# Substitutions in a minibinder against NapF

A phenylalanine at the end of a proline-rich loop marked the binding site on the ferredoxin-type protein NapF from Paracoccaceae. Its partner was a 63-residue minibinder. Every structure here was computed, and every verdict on binding came from a prediction, not a measurement.

Target sequence: MTRRSLAACTSCGACAEACPETILEIAANGVALKPEVGECTFCGACADACPENVFADNWTMAHVMRISDDCLAKAGIACMTCRDVCPESAISMRPRIGVPFLPELDTGRCTGCAACSAACPAEAIHPVEKEPENV

Starting binder: SDWQELDAELSNGEKAFAAVFKDDGKIYASIKQGDDFETVEVDDDKKVKFKGNEIVVDYNLPP

Folding the sequences together gives this model.
């Protein structure tokens, strides 16, 4: 989901109806992403349908994905599903002694598409807002 | 980086994933095939045993 301003959201639902991947919902504070349901394909249908200026017209997400402590690998269960599904190869498996390897997510490669979240068996991967970039 | 991901092949022709790393001056490989997972020390010939089969882990880690 590319997003300019959530404050402009009127909770009309047009974006959720338009999304072919059905990854959008209307929450208490406006439109929200359901990454565990599917991935964003960057098609732009949400931006086209929105009568307000909630969505940016560029193809960049306002968020990246983050792997939480609910991750099976953090609990000592070998899992690499998120690495296998990432289209940008943003997730690698850091090995270590005595316990299974851990996923590491490179926020610089991450597009925020949520493919990893949709595939995660523990629902451990969530979107987090990007920090402003100083260039 | 101080580790490397490899596509590995067992001596019986089956495929596995390996992550090779250094720890305390030794080389180890964390190997996963399906539900099977093991971390083993890699010998000087860049080989390990996994599930009774030999795997060549042709890593290229910095010294």

That phenylalanine, target Phe101, lay against binder Phe17, Ser30, Lys32 and Phe37. Earlier in the loop, target Ile97 met binder Phe21, Asp23 and Tyr28. Binder Trp3 and Glu5 hydrogen-bonded to the backbone of target Met93, and Glu5 formed a salt bridge with target Arg83. Throughout, residues numbered 78 or higher are the target's, and the rest are the binder's.

## Step 1: F21I and F37L

As a result of F21I and F37L, predicted affinity fell sharply. Phe21 had spanned Pro95, Arg96 and Ile97, whereas isoleucine reached only Pro95. Leu37 kept Pro100 and Phe101 but lost Ala78. The smaller side chains apparently covered too little of the target, and the starting design remained the current lead.

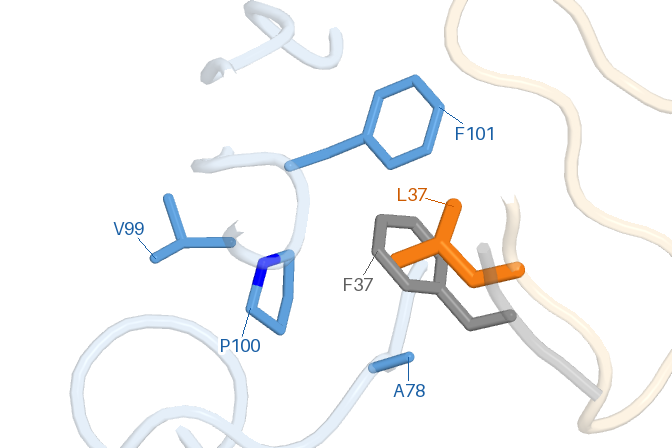
F37L beside target Ala78, Pro100 and Phe101, with the old side chain gray, the new one orange and target residues blue. Throughout, dashed lines are the polar contacts of just the one model drawn; a bond that most other predictions lack is treated as absent in the text.

## Step 2: W3R, F17K and F21L

In predicted binding, the W3R, F17K and F21L variant was severely impaired. Trp3 had lain along Met93, Arg94 and Pro95, and Phe17 against Met80, Arg83, Met93 and Phe101. The variant could not be placed reliably, but positive charges plausibly suited this greasy, arginine-bearing surface poorly.

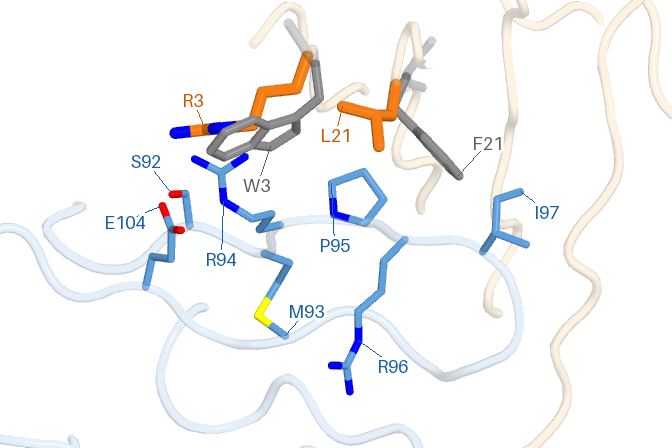
W3R and F21L laid onto the earlier design's pose, near target Met93, Pro95 and Ile97.

## Step 3: E5A and F37Y

E5A with F37Y was a loss for modelled binding. Alanine gave up Glu5's salt bridge, its hydrogen bond and its contact with Ser92. Tyr37 preserved the old ring's packing and added a hydrogen bond to the Phe101 backbone, which seemingly could not compensate.

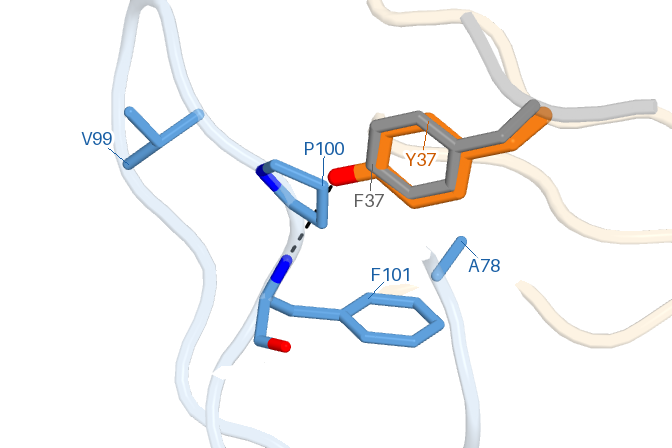
F37Y beside target Ala78, Pro100 and Phe101.

## Step 4: E5F, F17Y and F21L

With E5F, F17Y and F21L, computed affinity dropped steeply. No dependable bound arrangement emerged. The substitutions removed the charge facing Arg83, added a hydroxyl near the target's methionines and took away the ring beside Ile97, and any of these might have contributed.

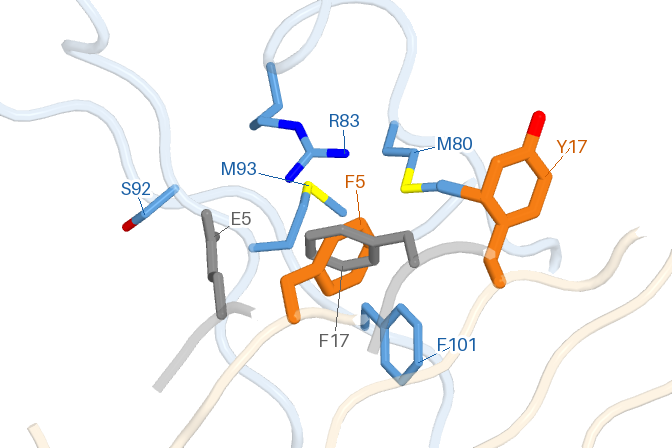
E5F and F17Y near target Met80, Arg83, Met93 and Phe101.

## Step 5: S30D, K32L and D58P

Binding-wise, the S30D, K32L and D58P variant was predicted to be improved. On the binder's third strand, Asp30 kept serine's contact with Phe101, reached Pro95 and hydrogen-bonded to the Arg96 backbone. Leu32 met Ala78, Met80 and Phe101 as lysine had, but brought no charge to that nonpolar patch. Loop position 58 stayed out of contact.

Elsewhere, Phe37 gained Val99, and Thr39 touched Ile97 and bonded to the Arg96 backbone, while Asp2 lost a salt bridge to Arg94. A fuller grip on the target loop probably explained the gain, though no single substitution could be credited. All three were carried into the current lead.

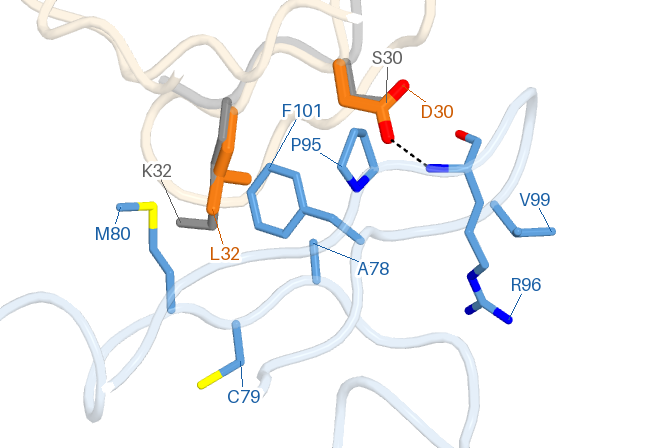
K32L and S30D among target Ala78, Met80, Pro95, Arg96 and Phe101.

## Step 6: D2P and E5S

D2P with E5S was a setback for predicted binding. Position 2 had no lasting contact before or after. Serine, short and neutral, retained none of Glu5's interactions, and Trp3 also lost its hydrogen bond to Met93, making position 5 the likelier cause.

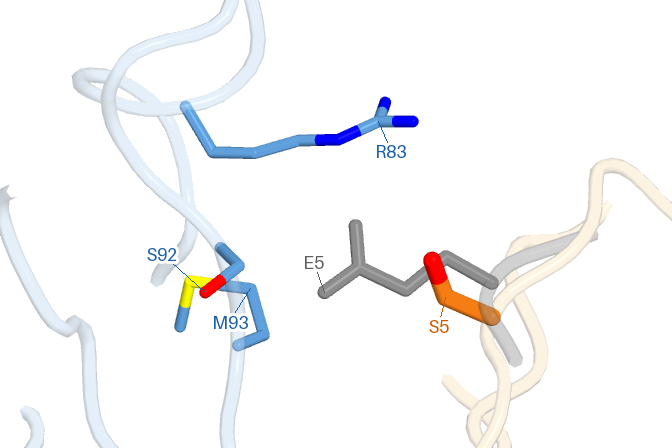
E5S beside target Arg83, Ser92 and Met93.

## Step 7: F21Y and Y28R

As a result of F21Y and Y28R, expected affinity decreased greatly. Tyr21 held Pro95 and Ile97 but not Arg96, and Arg28 abandoned Ile97. Thr39 lost Ile97 too, along with backbone hydrogen bonds to Arg96 and Gly98. The original rings may have held the loop where Thr39 could reach it.

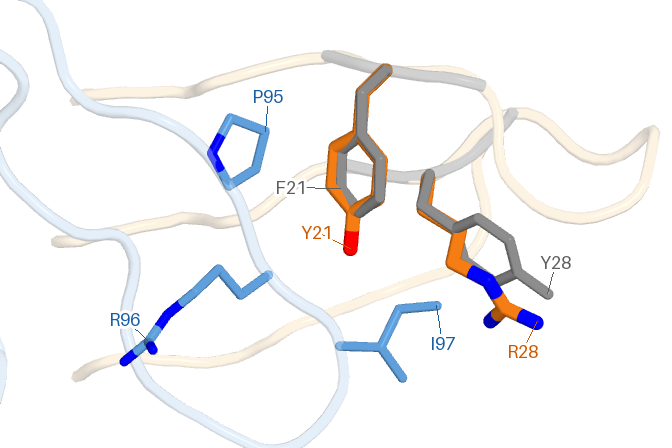
F21Y and Y28R near target Pro95, Arg96 and Ile97.

## Step 8: I27V and I55A

In modelled binding, the I27V and I55A variant was improved. These positions, on the third and sixth strands, made no steady contact with NapF in either form, so the contacts did not explain the result. Smaller side chains may have adjusted the binder's own packing. Both joined the current lead.

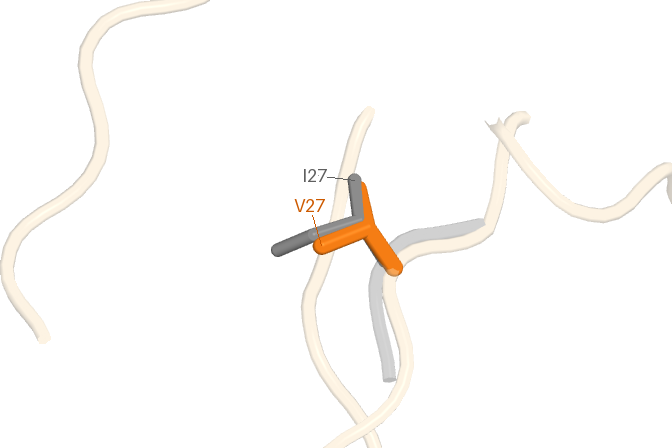
I27V, with no target residue close enough to be drawn.

## Step 9: E5I and T39V

E5I with T39V was a heavy loss for computed binding. The variant's position on the target was uncertain. Isoleucine could not replace Glu5's ion pair, and valine, though shaped like threonine, lacked a hydroxyl to offer the backbone of Arg96 and Gly98.

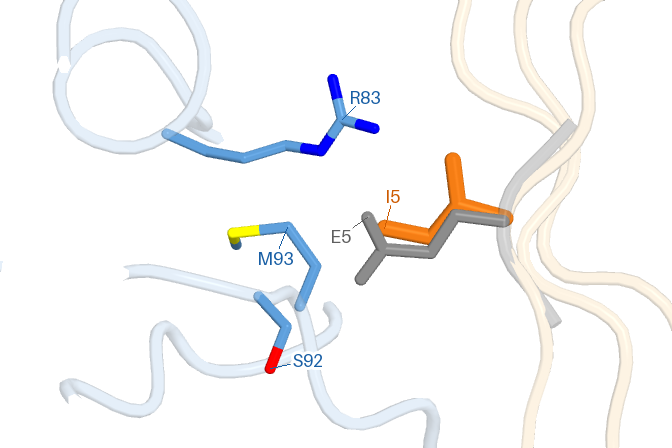
E5I laid onto the earlier design's pose, beside target Arg83, Ser92 and Met93.

## Step 10: F21I and Y28I

Following F21I and Y28I, predicted affinity fell far below that of the current lead. Ile21 again reached only Pro95, and Ile28 merely grazed Ile97. The hydrogen bonds from Trp3 to Met93 and from Thr39 to Arg96 also disappeared. Hydrophobicity without the reach of the rings seemed insufficient.

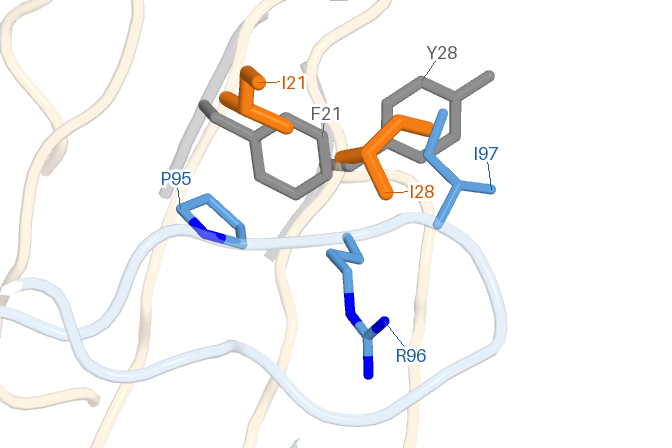
F21I and Y28I near target Pro95, Arg96 and Ile97.

## Step 11: A8I and D43T

Binding-wise, the A8I and D43T variant was computed to be improved. Neither position 8, on the first strand, nor position 43, in a loop, engaged the target before or after. Isoleucine's preference for strands may have steadied the fold, but the contacts offered no explanation. The current lead took on both substitutions.

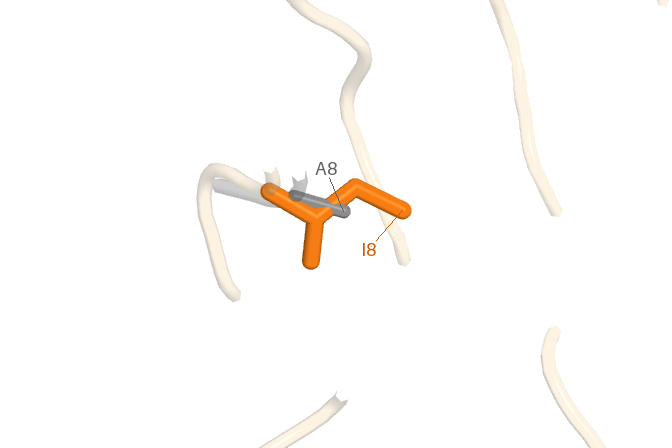
A8I, with no target residue near enough to appear.

## Step 12: W3F, E5L and F21W

Together, W3F, E5L and F21W were a major loss for predicted binding. No trustworthy complex was obtained. Phe3 lacked tryptophan's breadth and ring NH, Leu5 had no charge for Arg83, and Trp21 may have been too bulky beside the loop.

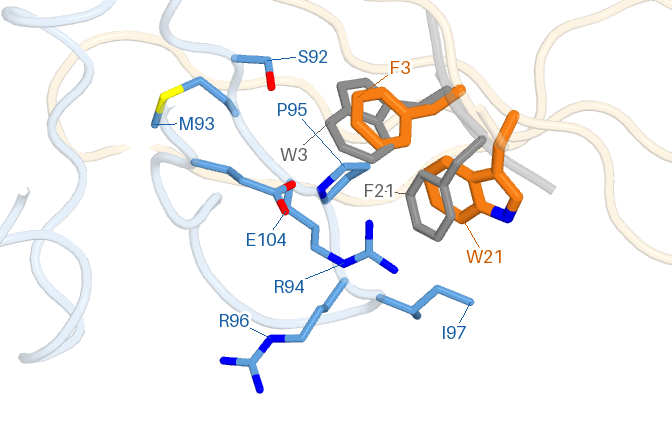
W3F and F21W near target Met93, Arg94, Pro95 and Ile97.

## Step 13: Y28D and T39I

As a result of Y28D and T39I, modelled affinity declined steeply. Both original residues had touched Ile97, and the variant found no well-defined placement. A carboxylate beside that nonpolar side chain, the loss of Thr39's hydroxyl, or both could have been responsible.

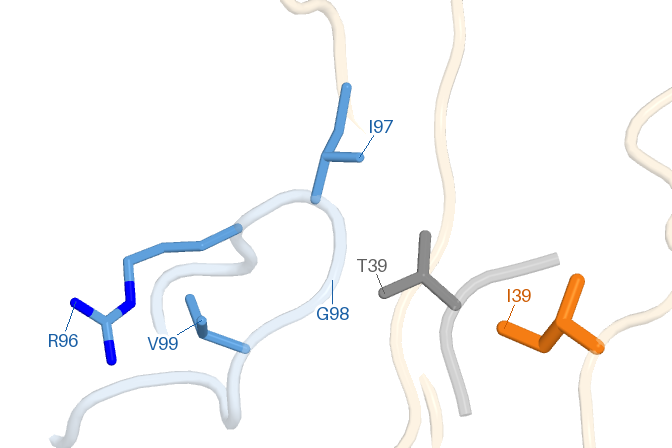
T39I laid onto the earlier design's pose, beside target Arg96, Ile97 and Gly98.

## Step 14: E5K, F17M and F21M

In expected binding, the E5K, F17M and F21M variant was badly impaired. Its contacts could not be assigned with confidence. Lys5 would presumably repel Arg83, while flexible methionines lacked the flat faces that Phe17 and Phe21 had presented to the target.

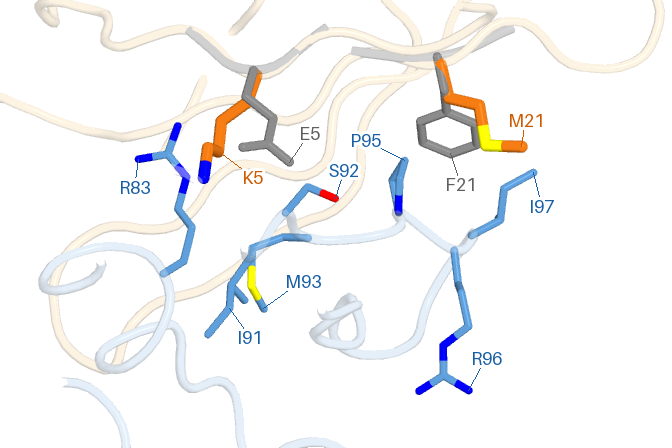
F21M and E5K laid onto the earlier design's pose, near target Arg83, Met93, Pro95 and Ile97.

## Step 15: E5L and D23L

E5L with D23L was a large loss for computed binding. The bound geometry was left in doubt. Leucine might in principle have suited Asp23's place against Ile97, so the missing Glu5 carboxylate was the stronger suspect, though the effects were not separated.

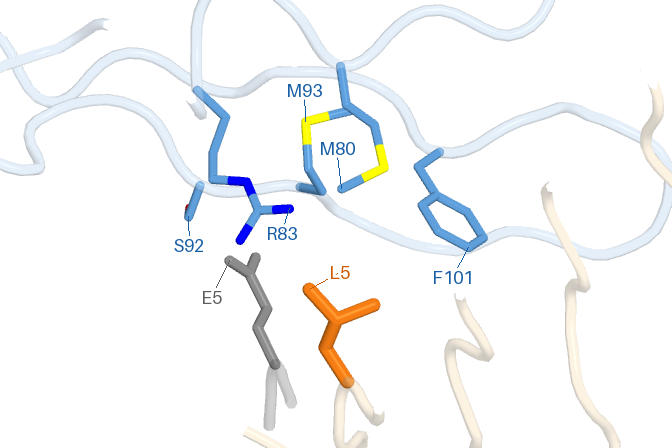
E5L near target Arg83, Ser92 and Met93.

## Step 16: W3Y, E5R and D23A

With W3Y, E5R and D23A, predicted affinity decreased sharply. No convincing mode of binding emerged. Both residues that had hydrogen-bonded to Met93 were replaced, Arg5 would have faced a like charge in Arg83, and Ala23 offered Ile97 less surface.

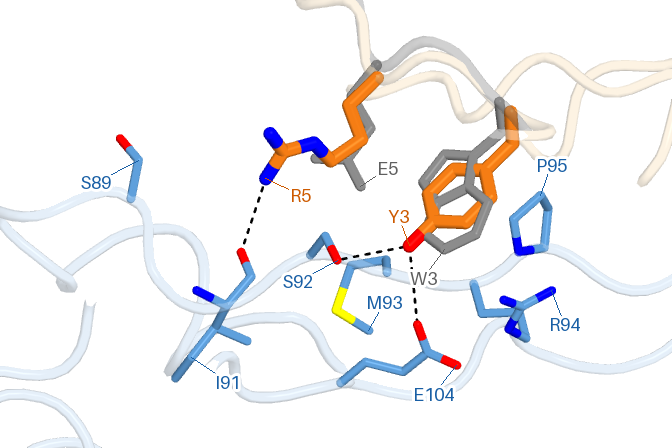
W3Y and E5R near target Ser92, Met93, Arg94 and Pro95.

## Step 17: F21Y, D23E and Y28I

Binding-wise, the F21Y, D23E and Y28I variant was modelled as greatly impaired. Glu23 still touched Ile97, but Tyr21 kept only Pro95 and Ile28 fell out of contact. Ala19 and Asp30 both lost Pro95, and Asp30's hydrogen bond to Arg96 broke, suggesting that the loop had slipped from its seat.

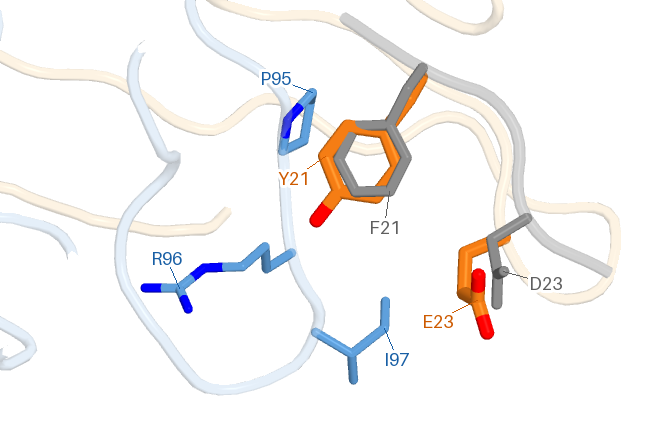
F21Y and D23E beside target Pro95, Arg96 and Ile97.

## The resulting design

The best design arose in step 11 and carried A8I, I27V, S30D, K32L, D43T, I55A and D58P. It was predicted to bind far better than the starting binder, through a confidently modelled interface.

Final binder: SDWQELDIELSNGEKAFAAVFKDDGKVYADILQGDDFETVEVTDDKKVKFKGNEAVVPYNLPP

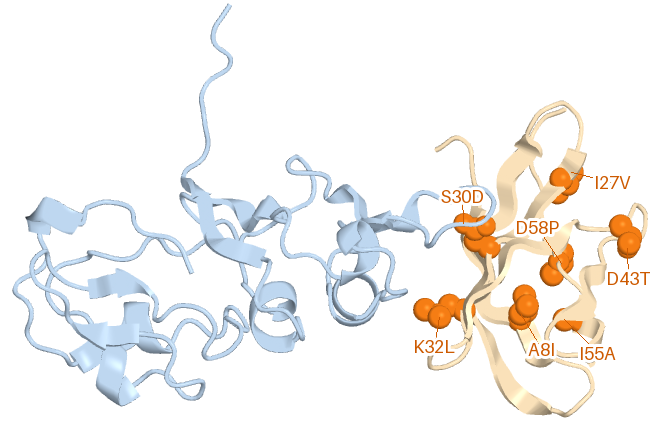
The final complex, with the target pale blue, the binder pale orange and side chains that differ from the start as orange spheres.

## What NapF asked of a binder

The predictions favored glutamate at binder position 5, long enough and suitably charged to engage Arg83 and the Met93 backbone, with Trp3 lying along the same target strand. They favored Phe21 and Tyr28 around Ile97, flanked by Asp23, and a nonpolar setting for Phe101 built from Phe17, Ala19, Leu32 and Phe37. Short polar side chains, Asp30 and Thr39, supplied hydrogen bonds to the loop's backbone. Changes away from the interface also helped, for reasons the contacts did not reveal.

The predictions disfavored every variant that replaced Glu5, Phe21 or Tyr28, even when position 21 stayed aromatic. They also went against variants that altered Trp3 or Phe17 or made position 39 nonpolar. Because substitutions always came in groups, these preferences were inferences, best supported at positions 5 and 21.